Biochemist: The target is the tRNA methyltransferase TrmO, with this sequence: MDEVVFKPVGYVKVLNEREAEIIFRPELKDALDGIEEFSHVFVIYFMHKLLGAEIPVKVHPKKDVSLPLVGVLSSRSPLRPNLVGLTVVELIERKGNVLKVAGLDALDGTPVIDIKPYIPEIDSVPNAVTPAFLRCTEKDNQINFENKNEKIKL

The starting design is a 90-residue minibinder: MDGLEYWFDIWENTLDEYLEPDPNIKNEEEAYVALYYNAAELYRILKGVKREKKKEGNLSEEDEEEVEEMLEYIKEKKKEAKKKIKELKQ

In silico complex, binder last:
């Protein structure tokens, strides 16, 4: 099995319950030019404090034991093979190599692997199909995937 | 039903169980770190459900108030987990 190695682009510094800074490596300062034109960005980070934890192959979605087991990659569980987190955050401001963001729930000191601007025309898929327990609308005209009568198979 | 009905059912019956450290994670700090990230994800999912229901005009004032209570509860549990992680790190 080949390994890949990532060098963090920066680290999380938690400011308060809502806000954090991502402090980028100084040599990446100019790579941030233009990011301030976006109101939101993806933050891809490594949940380093879970390193060494046992990683399940299957989980109950949302830890709801009434739901069928699914593969961990079919869930958003933090205990996942490479411990990669993905969060869309609000970009509040940029000062040099520092981005101030809101909504990043990563712990203080979390290594950041990458960021990408959030672009609604590309990243939003308003009619995407998901299991019923994740759907926000009461009425879908789609073919319903209902957990009640079926087991999820790998 | 689906999204919001599911969340109200959880709220009444099982939400506390989702917001406790997993007993199968033997390392206590790891258990609370996993709980923290799980709570953060639950919060984001519910907030997204609220946003879409409100945009559709399908969120009554009564339902919105109940959703806000759930969000606040999840937020408090997330905060408690973060505090516990800090305490365990000594």
């Amino acid at each position: 099995m080949d390994e890949v190695v990532f060098k963090p682009v920066g680290y999380v510094k938690v400011l308060n319950e809502r806000e954090a800074e991502i402090i980028f490596r100084p040599e990446l300062k100019d790579a941030l030019d233009g990011i301030e034109e976006f109101s939101h960005v993806f933050v891809i980070y490594f949940m380093h404090k879970l390193l060494g934890a046992e990683i399940p192959v299957k989980v109950h979605p949302k830890k709801d034991v009434s739901l069928p087991l699914v593969g961990v990659l079919s869930s958003r569980s933090p205990l996942r093979p490479n411990l990669v987190g993905l969060t869309v955050v609000e970009l509040i401001e940029r000062k040099g190599n520092v981005l101030k963001v809101a909504g990043l729930d990563a712990l203080d000191g979390t290594p950041v692997i990458d960021i990408k601007p959030y672009i609604p025309e590309i990243d939003s898929v308003p009619n995407a199909v998901t299991p019923a327990f994740l759907r926000c609308t009461e009425k879908d005209n789609q073919i319903n995937f209902e957990n009640k009568n079926e087991k999820i198979k790998l | 039903m689906d999204g919001l009905e599911y969340w109200f059912d959880i709220w009444e019956n099982t939400l506390d169980e989702y917001l406790e450290p997993d007993p199968n994670i033997k390392n206590e700090e790891e258990a609370y770190v996993a709980l923290y990230y799980n709570a953060a994800e639950l919060y984001r999912i519910l907030k997204g459900v609220k946003r879409e229901k409100k945009k559709e005009g399908n969120l009554s004032e009564e339902d919105e108030e109940e959703v806000e209570e759930m969000l606040e509860y999840i937020k408090e549990k997330k905060k408690e987990a973060k505090k516990k992680i800090k305490e365990l790190k000594q």

Where do they meet?

Structural biologist: The binder's second helix lies across a nonpolar patch formed by target M47, L50, P78, L79 and L107. Around it are the target's basic K49, K62, K63 and R76 and acidic E17, D64 and D105. Every structure and change in binding here is computed, not measured.

Biochemist: Each trial edits the best binder so far, which we'll call the reference. Is V33L with Y37Q and E56L better than the start, worse, or the same?

Structural biologist: Far worse, by prediction. All three sit in helix 2. Originally, V33 nestles against target K49, L50 and L107, Y37 covers target M47, P78, A106 and L107, and E56 is peripheral. The variant cannot be placed reliably, so damage to that central packing is only an inference.

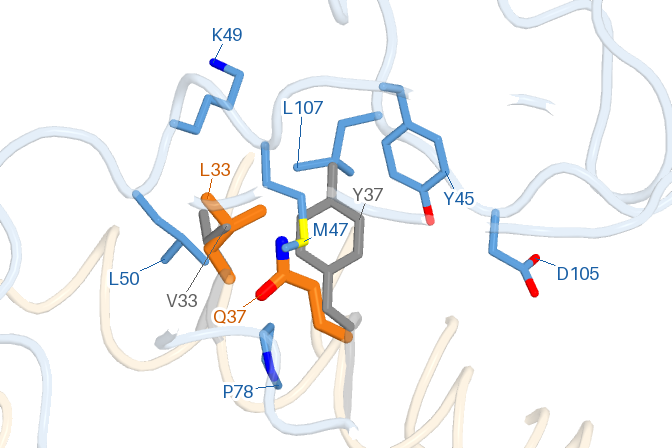
Y37Q and V33L laid onto the earlier pose near target M47, L50 and L107, with old side chains gray, new ones orange and target residues blue. In every panel, a dashed line is a polar contact in that particular model; a bond that most other predictions lack is treated as absent in the text.

Biochemist: I'm thinking about Y18M with E30V. Worth it?

Structural biologist: Probably, yes. A gain in binding is predicted, and this becomes the reference. In helix 1, M18 still touches target D64 but lacks the tyrosine's hydrogen bond. In helix 2, position 30 switches from target A53 to L50. A nonpolar residue may suit that surface better than glutamate, though neither edit is isolated.

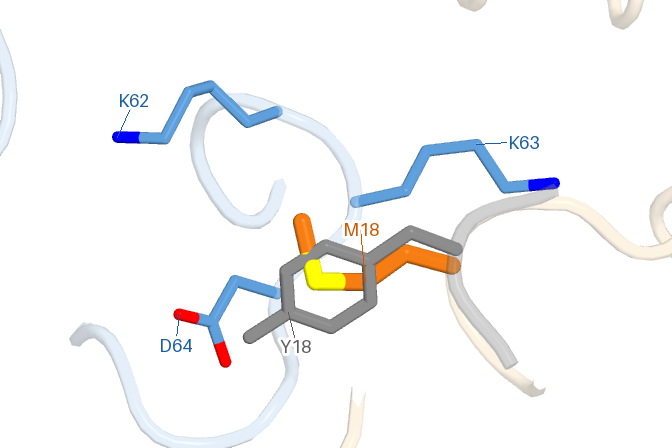
Y18M beside target K62, K63 and D64.

Biochemist: True or false: D22E with Y37Q would outperform the reference.

Structural biologist: False, it is predicted to underperform. Loop residue E22 gains a salt bridge to target K63. Q37 keeps target M47 and P78 but loses A106 and L107, suggesting that glutamine cannot cover the patch as an aromatic ring does.

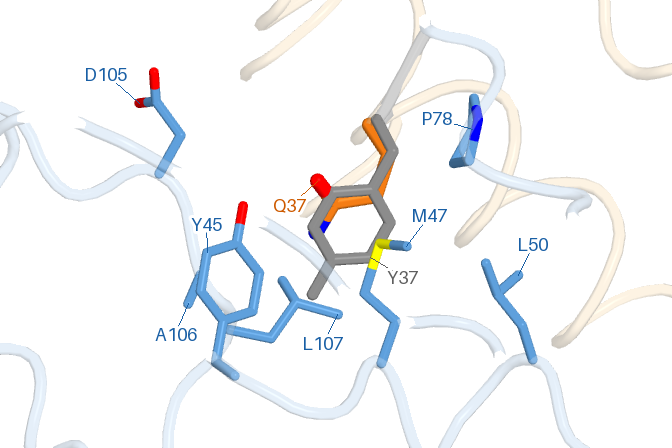
Y37Q among target M47, P78, A106 and L107.

Biochemist: Is V33I with R44M better, worse, or the same?

Structural biologist: Far worse, in the prediction. I33 loses the valine's contact with target L107. Further along helix 2, R44 rests on target T87 and pairs with D105, whereas neutral methionine only grazes that aspartate. Either the lost charge pair or the bulkier residue at 33 could be responsible.

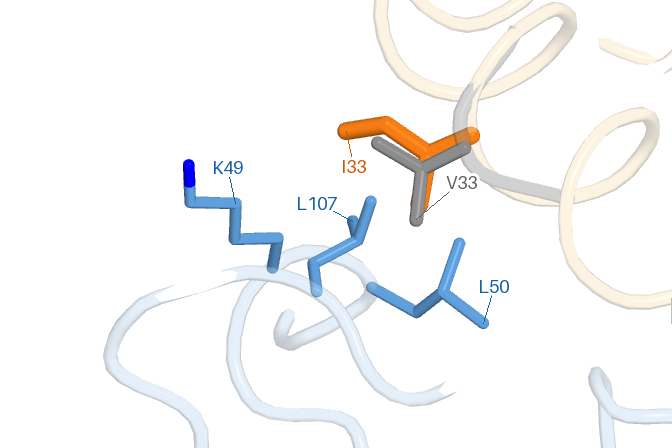
V33I beside target K49, L50 and L107.

Biochemist: Would E41Y with E56L be worthwhile?

Structural biologist: Not for binding; little change is expected, so the reference stays. Position 41, midway along helix 2, gives up its salt bridge to target R76 but lies against both R76 and K62 as tyrosine, which may compensate. Position 56 hardly reaches the target either way.

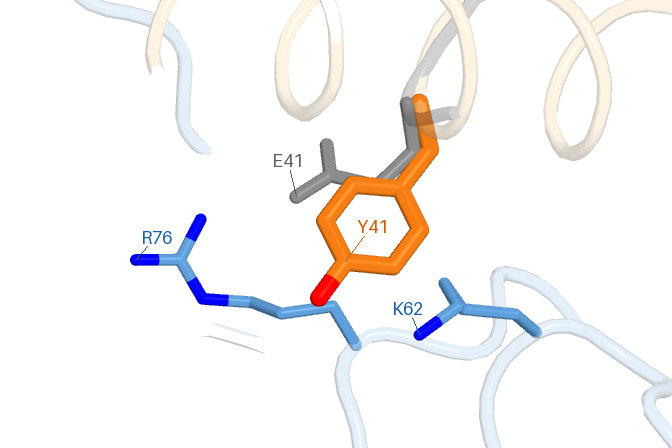
E41Y with target K62 and R76.

Biochemist: True or false: E29Y, A34L and K78Y together would beat the reference.

Structural biologist: False, weaker binding is predicted. In helix 2, Y29 reaches target K49, and L34 touches target P78 as well as L79. In helix 3, Y78 loses the lysine's salt bridge to target D105. Binder I25 and Y37 also lose some contacts, so the added bulk may displace its neighbours.

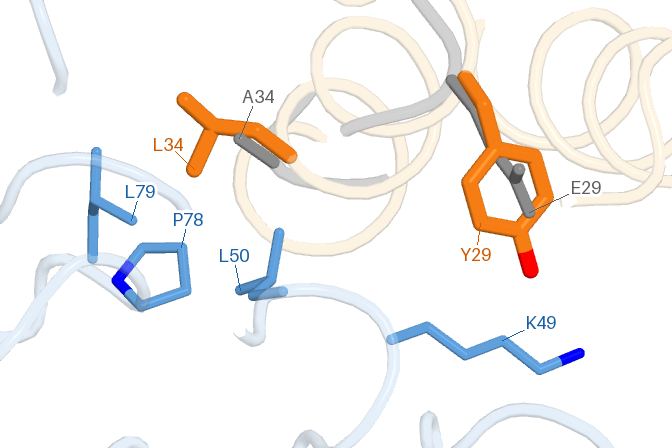
A34L and E29Y near target K49, P78 and L79.

Biochemist: How does E41Q with K78G compare: better, worse, or the same?

Structural biologist: About the same, as modelled, and neither edit is kept. Q41 exchanges the salt bridge with target R76 for a hydrogen bond to its backbone. G78 has no side chain to pair with target D105, while binder K82 picks up target L107. Neither salt bridge looks indispensable.

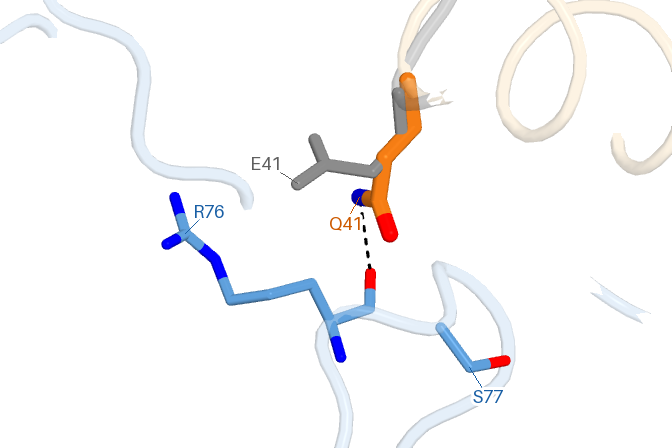
E41Q beside target R76 and S77.

Biochemist: What about M1H, M18E and E29W? Worth making?

Structural biologist: Probably not; binding is predicted to fall. H1, at the binder's tip, only brushes the target, and W29 gains contact with target K49. Position 18 leaves target D64 for K62 and K63, hydrogen-bonding to the latter's backbone. An acid near target D64 may be unwelcome, but the contacts don't clearly explain the drop.

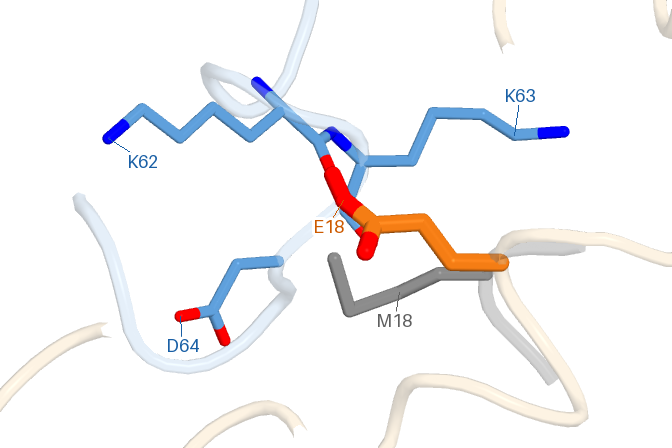
M18E near target K62, K63 and D64.

Biochemist: True or false: V33R with V49L would come out ahead.

Structural biologist: False, it is predicted to fall far behind, with no dependable bound structure. In the reference, V49 in helix 2 scarcely meets target C136, while V33 sits against target L50, L107 and K49. A long, positive arginine would plausibly fit badly among two leucines and a lysine.

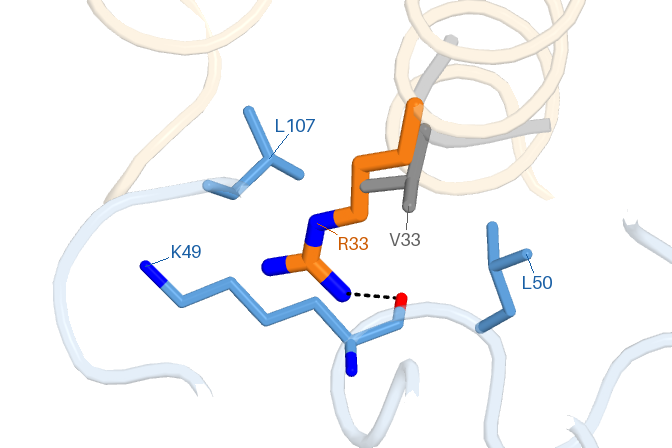
V33R with target K49, L50 and L107.

Biochemist: Is N38D with I45E better, worse, or the same?

Structural biologist: Far better, by prediction, and both helix 2 edits enter the reference. D38 keeps the asparagine's contacts with target K63 and P78. E45 lies against target K62, as isoleucine does, and adds a salt bridge. Two acids probably complement these adjacent lysines, although the binder also shifts on the target and the credit can't be divided.

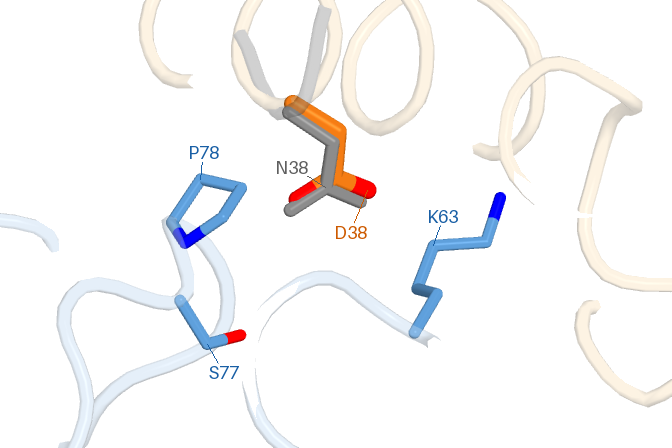
N38D beside target K63, S77 and P78.

Biochemist: I'm considering E20K, L42E and K79R. Worth it?

Structural biologist: Probably not; a loss of binding is expected. Loop position 20 keeps its backbone hydrogen bond to target K63, and R79 in helix 3 preserves the pairing with target E17. In helix 2, E42 adds a salt bridge to target K62, but binder E45 stops packing there. The acids may compete, or binder K20 may be unfavorable near the target lysines.

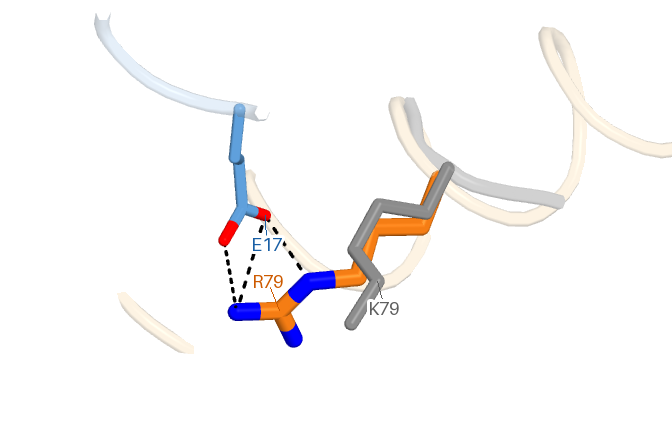
K79R opposite target E17.

Biochemist: True or false: D2N, E20Q and Y37K would outperform the reference.

Structural biologist: False, they are predicted to underperform. Near the binder's tip, N2 gains a hydrogen bond to target E138, and Q20 retains the backbone bond to target K63. K37 hydrogen-bonds to target Y45 and the D105 backbone but abandons A106 and L107, while binder Y36 loses its own bond to that backbone. Polar links seem a poor exchange for the ring.

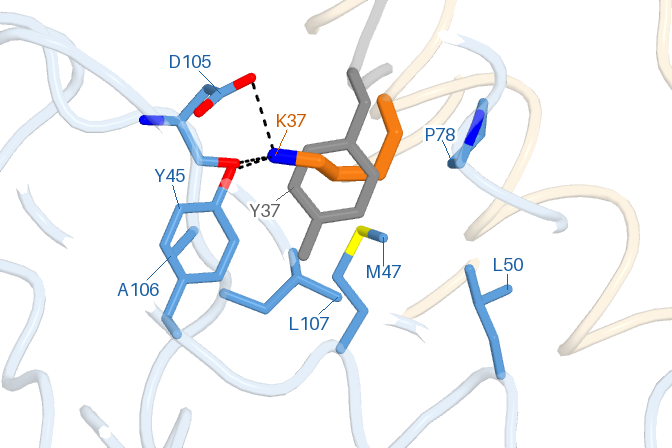
Y37K among target Y45, M47, D105 and L107.

Biochemist: And M1K with V33F: better, worse, or the same?

Structural biologist: Worse, in the prediction. Position 1 loses contact with target F133. F33 keeps target K49 and L107 but not L50, which binder V30 and Y37 now touch. The ring may be too large for the valine's place, rearranging the packing around it.

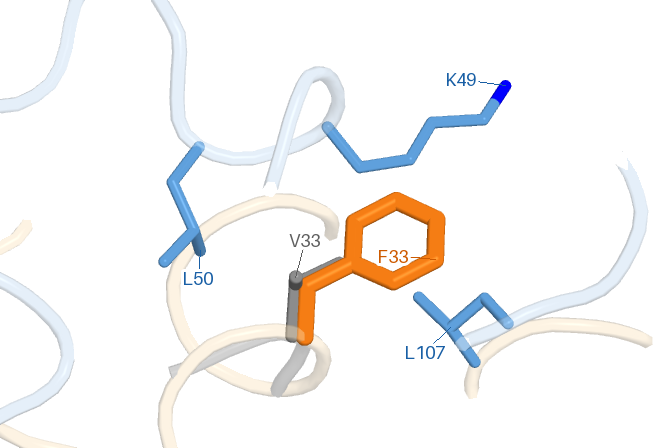
V33F near target K49, L50 and L107.

Biochemist: Are I10K, V30I and K89E worth making?

Structural biologist: Probably, yes. Stronger binding is predicted, and all three join the reference. In helix 1, I10 only skims target D64, whereas K10 forms a salt bridge with it and hydrogen-bonds to target S66. I30 firms up a marginal contact with target A53. In helix 3, E89 replaces a like charge near target K49 with a salt bridge. Charge matching plausibly helps, and the gain comes despite binder Y37 losing its hydrogen bond to the backbone of target L107.

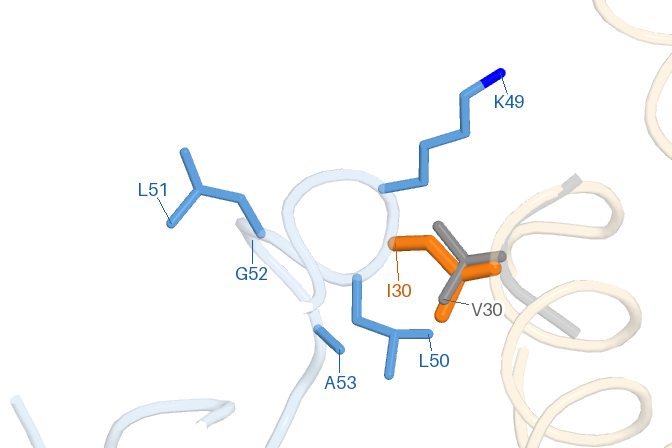
V30I alongside target L50, G52 and A53.

Biochemist: True or false: D38E with E45D would beat that reference.

Structural biologist: False, a near tie is predicted, so the reference stands. D38 by now has a salt bridge to target K63; E38 lacks it but adds contact with target K62. The shorter D45 still pairs with target K62, with less packing. Charge may matter more here than length.

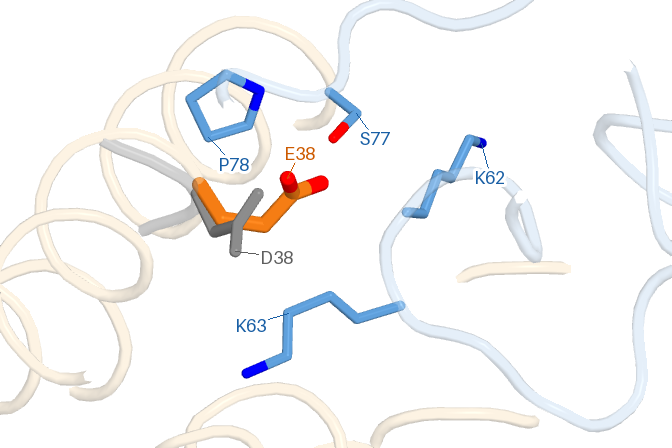
D38E near target K62, K63 and P78.

Biochemist: Is K10D with V33E and Y37K better, worse, or the same?

Structural biologist: Far worse, as computed. D10 loses the links to target D64 and S66, as might be expected of an acid facing another acid. E33 and K37 both let go of target L50, and K37 also leaves target L107. Placing charges on this nonpolar patch is probably costly too.

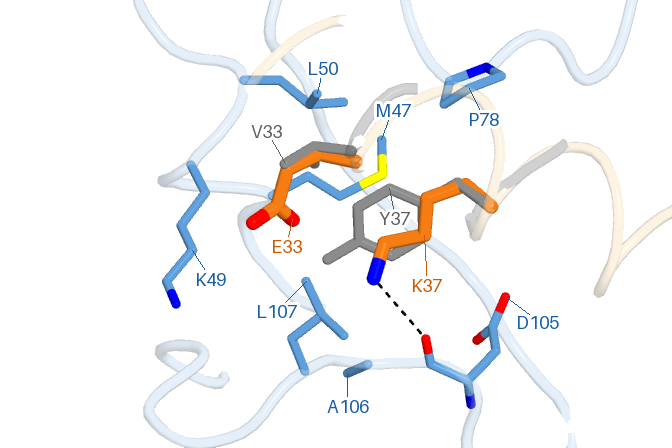
Y37K and V33E among target M47, L50, D105 and L107.

Biochemist: How about M1W, K10L and I30M? Worth it?

Structural biologist: Probably not; binding is predicted to weaken. W1 trades a backbone hydrogen bond with target R135 for contact with C136, and M30 touches target G52 as well as A53. L10 cannot make the lysine's polar links to target D64 and S66, a plausible but unisolated cause.

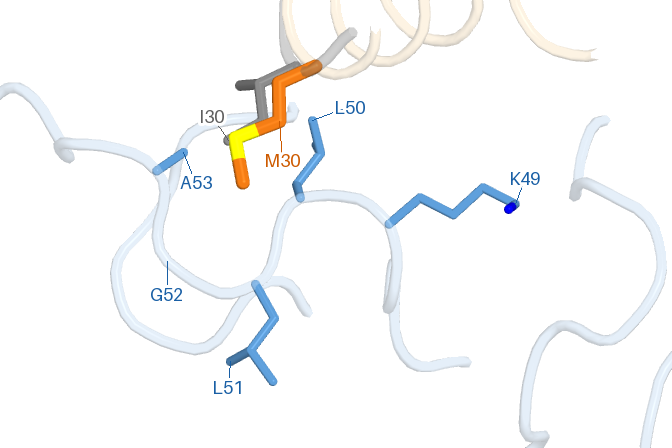
I30M beside target G52 and A53.

Biochemist: Which design ranks highest overall?

Structural biologist: The one carrying I10K, Y18M, E30I (by way of valine), N38D, I45E and K89E. It is predicted to bind far better than the start, with a confidently modelled interface.

Its sequence is: MDGLEYWFDKWENTLDEMLEPDPNIKNEEIAYVALYYDAAELYRELKGVKREKKKEGNLSEEDEEEVEEMLEYIKEKKKEAKKKIKELEQ

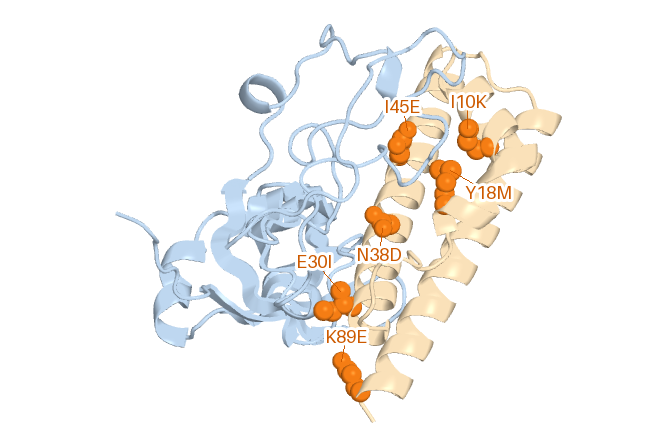
The whole final complex, with the target pale blue, the binder pale orange and side chains that differ from the start as orange spheres.

Biochemist: So what does this target want from a binder?

Structural biologist: The predictions favor a nonpolar centre surrounded by matched charges, though the edits come in groups, so individual roles are inferred. Helix 2 carries the centre, with compact V33 against target L50 and L107 and aromatic Y37 spanning target M47, P78 and L107. Beside them, binder Y36 and R44 hold target D105, and a nonpolar residue suits position 30.

Around that, they favor acids at binder 38 and 45 facing target K63 and K62, lysine at 10 facing target D64, and glutamate at 89 facing target K49. Binder positions 41, 56 and 78 appear more tolerant.

They argue against enlarging or charging position 33, replacing the ring at 37 with glutamine or lysine, and removing the positive charge at 10 or 44. An extra salt bridge at the edge does not appear to make up for lost packing in the centre.